How does a small protein grip a helical surface that is mostly charge? The site here, on a 4Fe-4S ferredoxin-type domain-containing protein from a Dependentiae bacterium, mixes many acidic side chains with a few basic ones and offers little that is hydrophobic. Water competes for every one of those charges.

The target sequence is: MVMIPRALSNLVDVCNACILSCKRCIEAADECDKSSSSDECESGREFFIEASQQCIKDCELCIKICEEMIIQFNNDKHMSADDLEVLHRGVKTLGECVRICKESLDRCERNVECKTASRAAGAICDDAIKACDEWVELCEKHDSAHSARNL

The starting binder, a 94-residue miniprotein, is: NSEVRKYFIAIAFAVFVIRESRTFTPEEREIAEMDKEERERLARFVAENPEFKEKFDRLLAKKKERGMTLREFVQSPEFREVLIELVRAFRESQ

Folding the sequences together gives this model.
Amino acid sequence: MVMIPRALSNLVDVCNACILSCKRCIEAADECDKSSSSDECESGREFFIEASQQCIKDCELCIKICEEMIIQFNNDKHMSADDLEVLHRGVKTLGECVRICKESLDRCERNVECKTASRAAGAICDDAIKACDEWVELCEKHDSAHSARNL
Amino acid sequence: NSEVRKYFIAIAFAVFVIRESRTFTPEEREIAEMDKEERERLARFVAENPEFKEKFDRLLAKKKERGMTLREFVQSPEFREVLIELVRAFRESQ
């Protein structure tokens, strides 16, 4: 039981970092899309490359921490079918975000269709933020229920 | 416009890099708390203020000449000093 609160805290922490990284990626994609001059396009491309690298890293960590938590909760049988569905749905969304951001990063590094690629990454980052928000809400629900039982 | 965008990109990335820190000086905290709209106004302030425009353009030219990444650029002491001075002047102009 004590280890379950730590797993919830760990997931919340990585989700919050992932949300920030996804917001950064969305802003970078928008600036890349709006760029018109040669210098703006170079700077916008650099911004997106940096943002997408961090976004990929944070999303991958979120998936890893979530999968570790799923295993721990299944062993202790604390997870409802609905909660498990929310977690698995989020893993799928974050995995798609990683895949799209990796492809977009590669295209921008090669300077091939970076504006189109960055727009696709920005769009999936919106979905990734929603997935992380759902996971944070789920973790807070479980933490509140645990605390109430220890009254 | 397009000239403002290059300033906005550098400022926006600098804010994101500063936010990665666990601790802040008072100046860094003020910068880290700027939202997108404030960063856009700050970028326009650079373009409209000849002294800051000259300083910013000189720094960007050095970045290109030295082949610096955007991260190396926004972390450089030269850029950080100008950014802190800029934010102070911007706040005083409000």
């Amino acid at each position: 039981m004590v280890m379950i609160p730590r797993a919830l805290s760990n997931l919340v922490d990585v989700c919050n970092a992932c949300i920030l990284s996804c917001k950064r990626c969305i802003e970078a994609a928008d600036e890349c899309d709006k760029s018109s001059s040669s210098d703006e396009c170079e700077s916008g491309r650099e911004f997106f490359i940096e943002a997408s690298q961090q976004c990929i890293k944070d999303c991958e960590l979120c998936i890893k921490i979530c999968e570790e938590m799923i295993i721990q909760f299944n062993n202790d049988k604390h997870m409802s079918a609905d909660d498990l569905e929310v977690l698995h749905r989020g893993v799928k969304t974050l995995g798609e975000c990683v895949r799209i951001c990796k492809e977009s990063l590669d295209r921008c590094e090669r300077n091939v269709e970076c504006k189109t690629a960055s727009r696709a990454a920005g769009a999936i980052c919106d979905d990734a933020i929603k997935a992380c928000d759902e996971w944070v809400e789920l973790c807070e629900k479980h933490d509140s229920a645990h605390s109430a039982r220890n009254l | 416009n397009s000239e403002v965008r290059k300033y906005f990109i550098a400022i926006a990335f600098a804010v994101f890099v500063i936010r990665e820190s666990r601790t802040f000086t008072p100046e860094e905290r003020e910068i880290a708390e700027m939202d997108k709209e404030e960063r856009e106004r700050l970028a326009r302030f650079v373009a409209e203020n000849p002294e800051f425009k000259e300083k910013f353009d000189r720094l960007l030219a050095k970045k290109k000449e030295r082949g610096m990444t955007l991260r190396e650029f926004v972390q450089s002491p030269e850029f950080r000093e100008v950014l802190i001075e800029l934010v102070r002047a911007f706040r005083e102009s409000q």

All structures and changes in binding described here are computed, and none is confirmed by measurement. Each design is made from, and compared with, the best one so far, which we call the template. Mutations are always in the binder.

We begin with isoleucine 31 to valine. Binding-wise, the variant is predicted to be essentially unchanged. Neither side chain, on helix 2, makes steady contact with the target. Elsewhere, binder Arg5 loses its salt bridge to target Glu40 at no evident cost. The template stays.

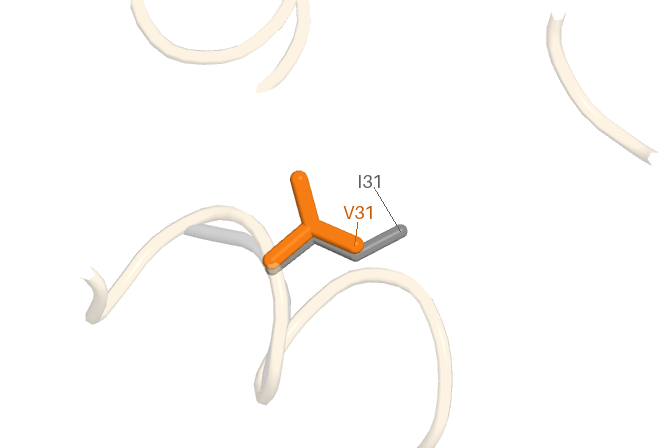
Isoleucine 31 to valine, with the old side chain gray and the new one orange; target residues would be blue, but none is near enough to draw. Dashes in these pictures mark polar contacts in a single prediction; only those that persist from model to model count as bonds in the text.

For the leucine 70 to asparagine variant, predicted affinity falls steeply. Leu70, on helix 5, rests against target Glu46 and Phe47, whereas the variant has no reliable binding pose. A polar amide is presumably a poor partner for the phenyl ring. We keep leucine.

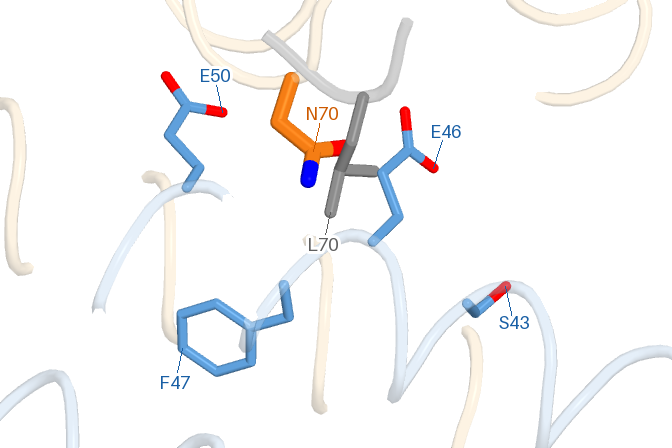
Leucine 70 to asparagine, with target Ser43, Glu46, Phe47 and Glu50.

Leucine 70 to arginine probably impairs binding severely, the model suggests. Arginine could in principle pair with the nearby target glutamates, yet no convincing complex emerges. Together with asparagine, this implies that the position needs nonpolar packing, so Leu70 remains.

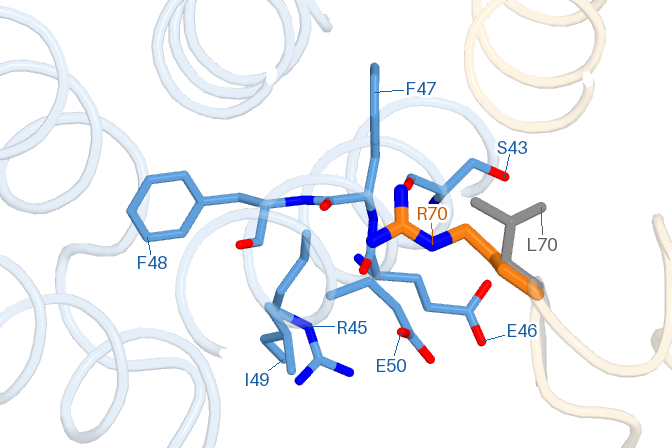
Leucine 70 to arginine, overlaid on the template's pose, with target residues including Glu46, Phe47 and Glu50.

The alanine 12 to leucine variant is predicted to be a weaker binder than the template. Both side chains, on helix 1, touch target Phe47. With leucine, however, binder Arg5 loses contact with target Ser35 and Glu40, and binder Ile9 with target Glu31. The extra bulk may lever the helix away, and we retain alanine.

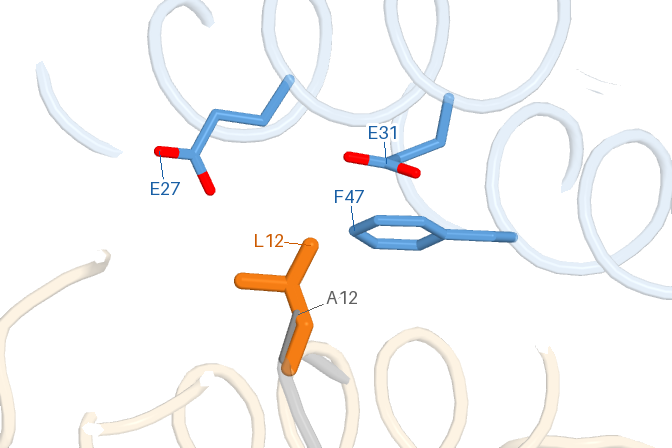
Alanine 12 to leucine, with target Glu27, Glu31 and Phe47.

What phenylalanine 16 to leucine does, in the calculation, is reduce binding. Phe16, on helix 1, lies against target Arg24 and Glu27, with a backbone hydrogen bond to Arg24. The variant's placement is uncertain. A flat ring likely covers these long side chains better than leucine can, so it stays.

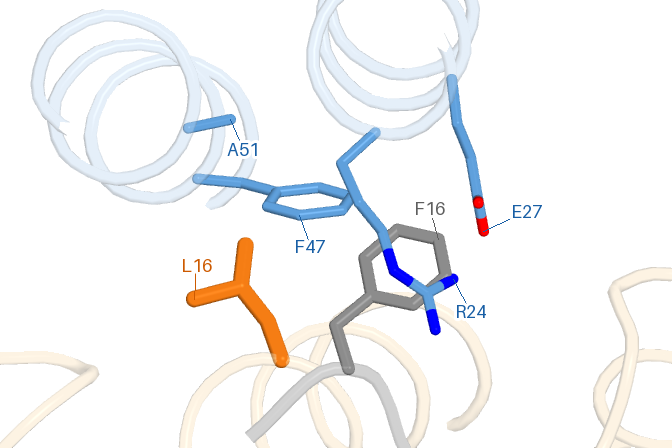
Phenylalanine 16 to leucine, with target Arg24, Glu27, Phe47 and Ala51.

According to the prediction, the arginine 5 to tryptophan variant binds far worse than the template. Arg5, early in helix 1, forms salt bridges with target Glu31 and Glu40 and leans on Lys34 and Ser35. Tryptophan gives no dependable pose, plausibly because a rigid, neutral ring cannot satisfy those carboxylates. Arg5 is kept.

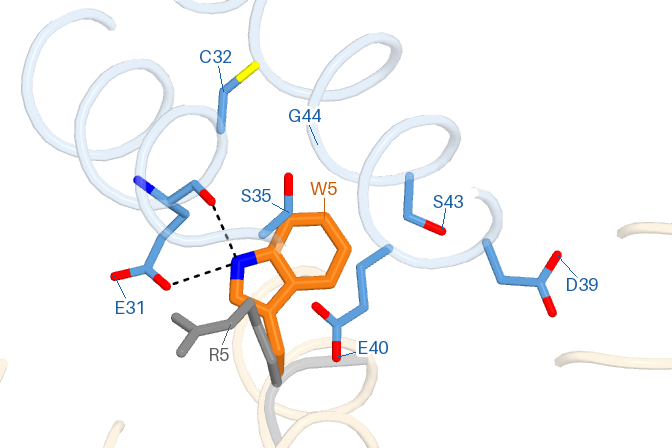
Arginine 5 to tryptophan, with target residues including Glu31, Ser35 and Glu40.

Now take phenylalanine 13 to glutamate together with arginine 80 to lysine. Binding-wise, the prediction is an improvement. Phe13, on helix 1, sits against target Phe47 and Glu50; Glu13 instead makes a salt bridge with target Arg24, although it lies near the like charge of Glu50. Position 80, on helix 6, has no lasting target contact either way. The new ion pair is a plausible explanation, but we cannot separate the two mutations. Both enter the template.

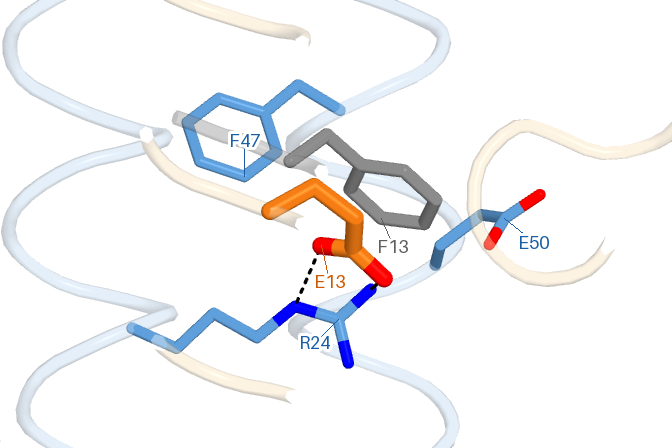
Phenylalanine 13 to glutamate, with target Arg24, Phe47 and Glu50.

For the leucine 42 to methionine variant, computed affinity stays about level. One hydrophobic residue replaces another on helix 3, and neither engages the target. The mutation is not adopted.

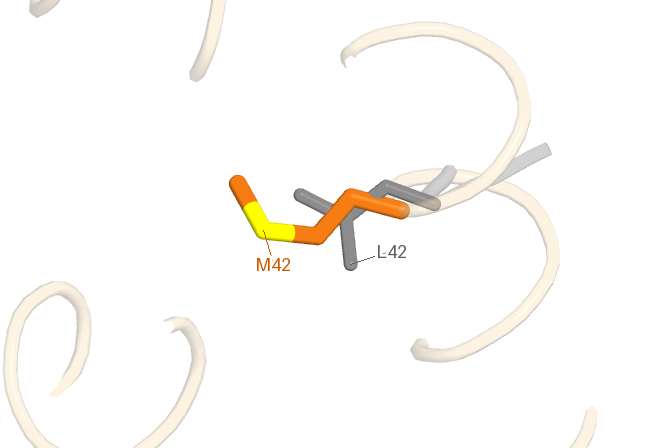
Leucine 42 to methionine, with no target residue close enough to show.

Alanine 12 to asparagine is expected to impair binding greatly. The methyl group against target Phe47 becomes a larger, polar amide, and the model cannot settle on a complex. Since leucine also does worse here, space seems tight, and burying an amide may add a further cost. Ala12 stays.

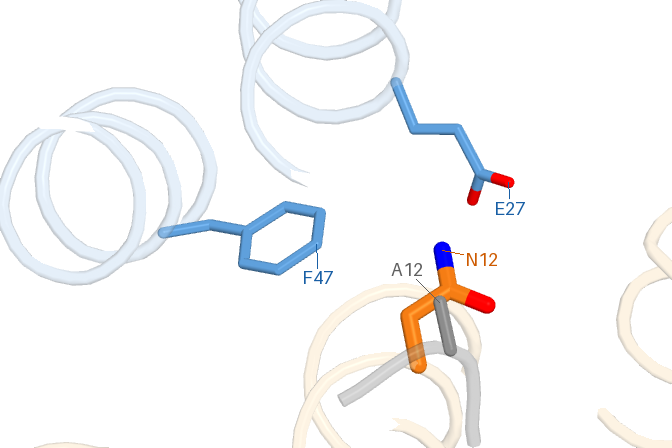
Alanine 12 to asparagine, with target Glu27 and Phe47.

The variant combining asparagine 1 to methionine with arginine 71 to lysine is predicted to bind much like the template. Asn1 only grazes target Glu40, and Met1 holds no contact. Arg71, on helix 5, has a backbone hydrogen bond to target Glu50 but sits near the positive Arg24; Lys71 merely brushes Glu50. Binder Phe16 also gains contact with target Phe47. Small gains and losses may cancel, and we take neither mutation.

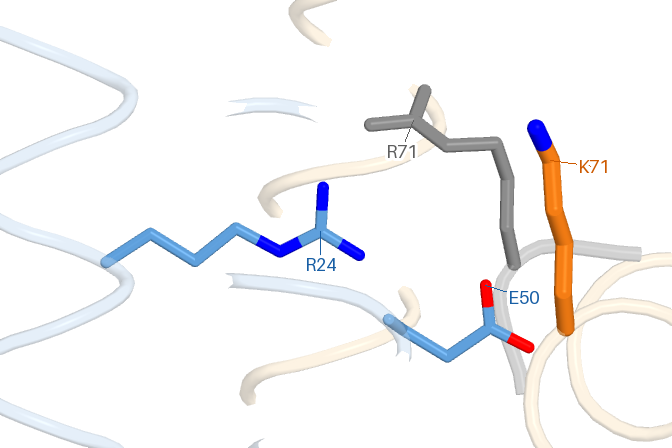
Arginine 71 to lysine, with target Arg24 and Glu50.

What arginine 39 to alanine does is lower the predicted binding. Arg39 reaches from helix 3 to form a salt bridge with target Glu27, while alanine makes no steady contact. Binder Arg5 also slips off target Ser35. The missing ion pair is the likely cause, so arginine remains.

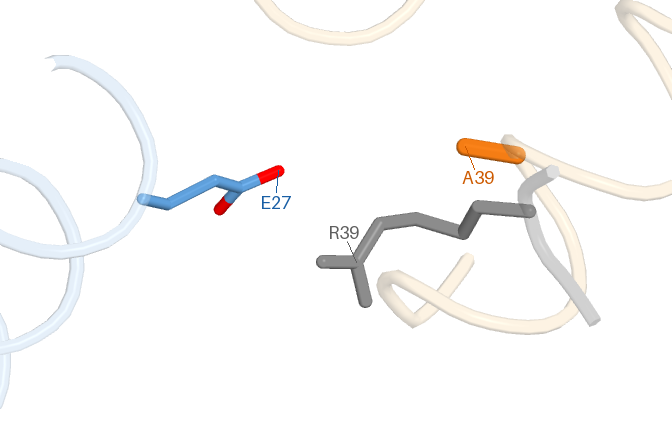
Arginine 39 to alanine, with target Glu27.

According to the prediction, the phenylalanine 16 to proline variant binds much worse. In this template the ring lies across target Lys23, Arg24 and Glu27; with proline, no trustworthy pose is found. Proline removes that cover and, lacking a backbone NH, may also distort helix 1. We discard it.

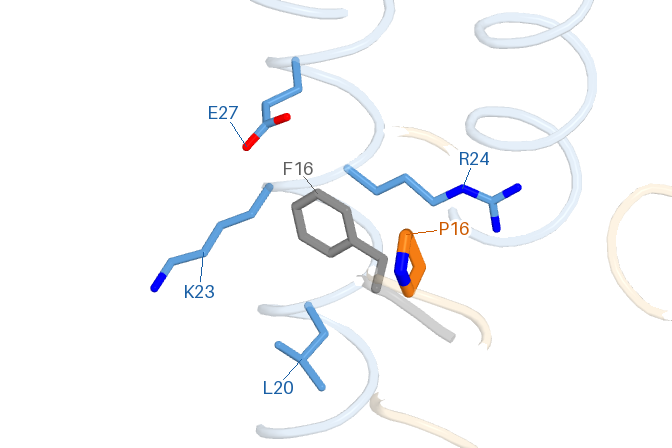
Phenylalanine 16 to proline, overlaid on the template's pose, with target Leu20, Lys23, Arg24 and Glu27.

Binding-wise, the phenylalanine 16 to glycine variant is predicted to be badly impaired. Glycine has no side chain to lay over the same target residues and tends to loosen helices, and again the complex is unresolved. Leucine, proline and glycine together suggest that the ring's broad surface matters. Phe16 stays.

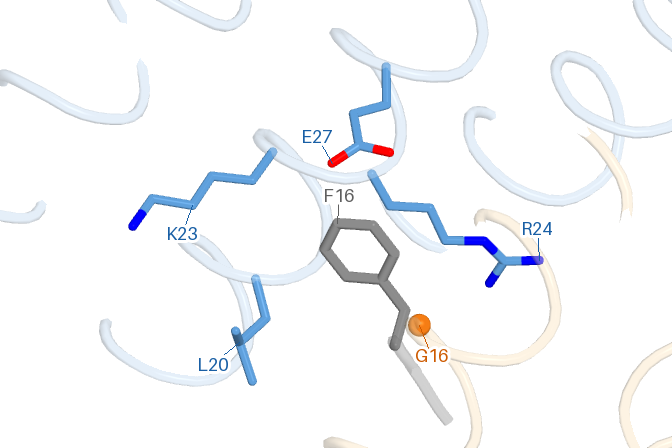
Phenylalanine 16 to glycine, overlaid on the template's pose, with target Leu20, Lys23, Arg24 and Glu27.

For the proline 26 to alanine variant, predicted affinity rises. Neither residue, on helix 2, has steady contact with the target. Elsewhere, binder Glu40 gains a salt bridge to target Lys34, while binder Arg5 lets go of target Lys34, Ser35 and Glu40. These mixed changes do not clearly explain the gain, though a shift in the binder's own fold might. Ala26 joins the template.

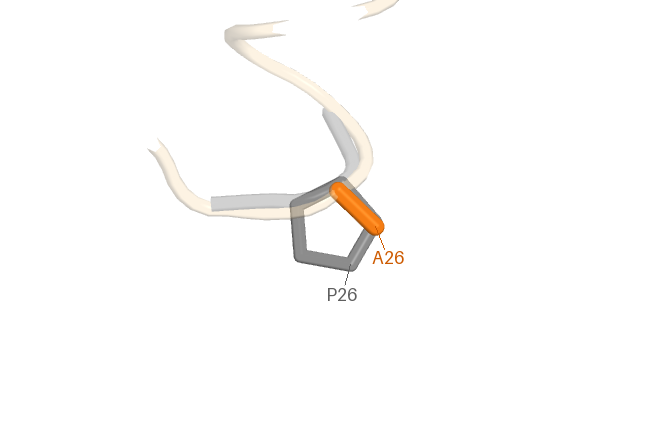
Proline 26 to alanine, with no target residue within drawing range.

Arginine 39 to valine probably weakens binding sharply, by the model's account. The salt bridge to target Glu27 is no longer possible, and the binder finds no well-defined position. Valine, like alanine, lacks charge and reach, and its branching also suits helices poorly, which may explain the larger loss. We keep Arg39.

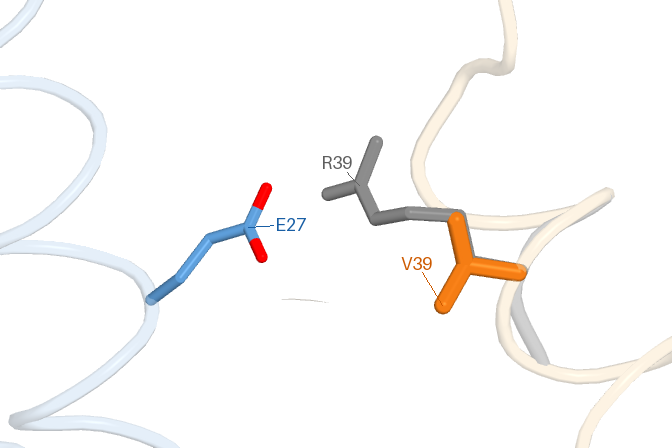
Arginine 39 to valine, overlaid on the template's pose, with target Glu27.

The variant pairing phenylalanine 16 to tyrosine with glutamate 40 to leucine is computed to be a weaker binder. Tyr16 keeps target Arg24 and Glu27, exchanges Lys23 for Phe47, and adds a hydrogen bond to Glu27. On helix 3, Leu40 gives up both the salt bridge to target Lys34 and an unfavorable closeness to target Glu31. Binder Arg5 regains its earlier contacts, but binder Ser2 and Leu70 lose backbone hydrogen bonds to target Glu40 and Glu50, respectively. Either mutation could be responsible, and neither is carried forward.

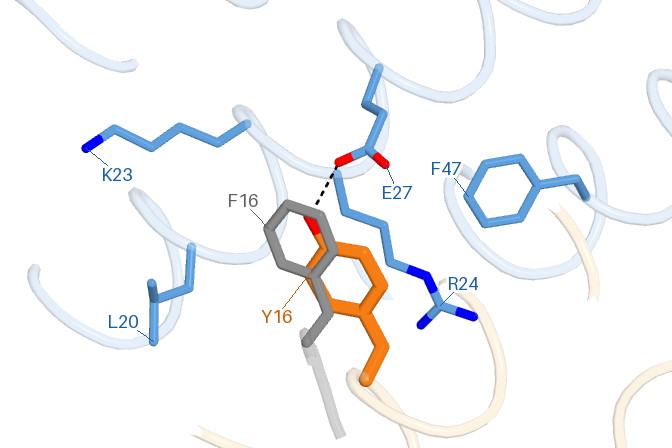
Phenylalanine 16 to tyrosine, with target Leu20, Lys23, Arg24, Glu27 and Phe47.

What threonine 69 to asparagine does, as modelled, is cut binding drastically. Thr69, in the loop before helix 5, only skims target Glu46 and Glu50, yet the variant cannot be placed with confidence. Such light contacts do not explain the loss; threonine may instead cap the helix and position binder Leu70. It is retained.

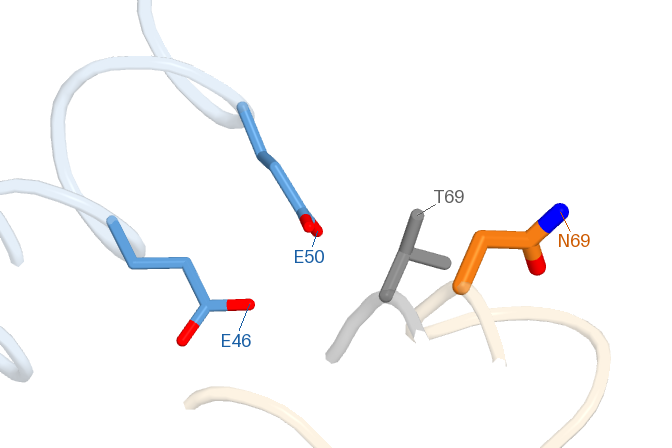
Threonine 69 to asparagine, with target Glu46 and Glu50.

According to the prediction, the valine 17 to alanine variant binds far better than the template. Neither residue holds a target contact. Along the same helix, however, binder Arg5 recovers its salt bridge to target Glu40 and its packing against Lys34, and binder Glu13 now touches target Phe47. Smaller and more helix-friendly, alanine may let helix 1 seat better. We adopt it.

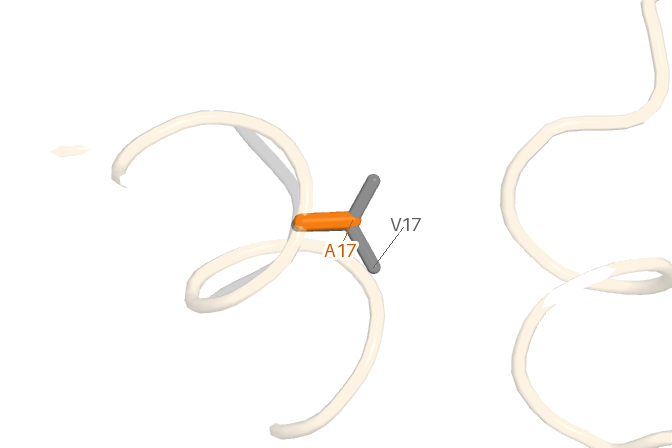
Valine 17 to alanine, with no target residue near enough to appear.

That design is the best overall. It carries Glu13, Ala17, Ala26 and Lys80, has a confidently modelled interface, and is predicted to bind far better than the starting binder.

Its sequence is: NSEVRKYFIAIAEAVFAIRESRTFTAEEREIAEMDKEERERLARFVAENPEFKEKFDRLLAKKKERGMTLREFVQSPEFKEVLIELVRAFRESQ

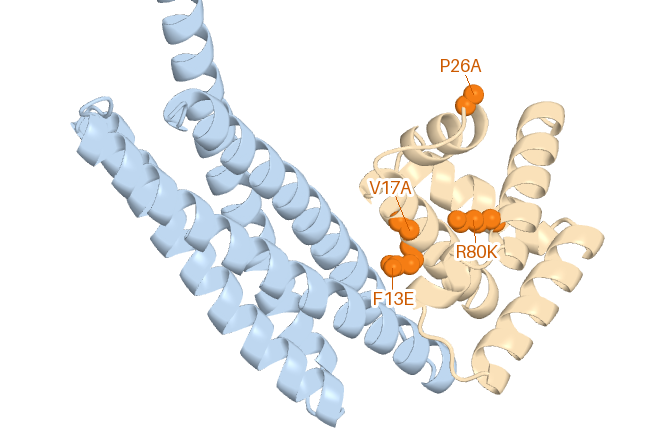
The final complex, with the target pale blue, the binder pale orange and the side chains that differ from the start as orange spheres.

So what does this target want? The predictions favor a nonpolar patch around target Phe47, made by binder Ile9, a small Ala12 and Leu70, with phenylalanine at binder position 16 covering target Lys23, Arg24 and Glu27. Around this patch they favor complementary charges, especially binder Arg5 facing target Glu31 and Glu40, and binder Arg39 facing target Glu27. Binder Glu13 and Glu20 also pair with target Arg24, Lys36 with target Asp30, and Lys63 with target Glu46, though none of these is tested alone.

Within the binder, the predictions argue against polar residues at 70, larger ones at 12, nonaromatic ones at 16, neutral replacements for Arg5 or Arg39, and asparagine in place of Thr69. They also favor alanine at 17 and 26, where residues that make no steady target contact may still decide how well the interface fits.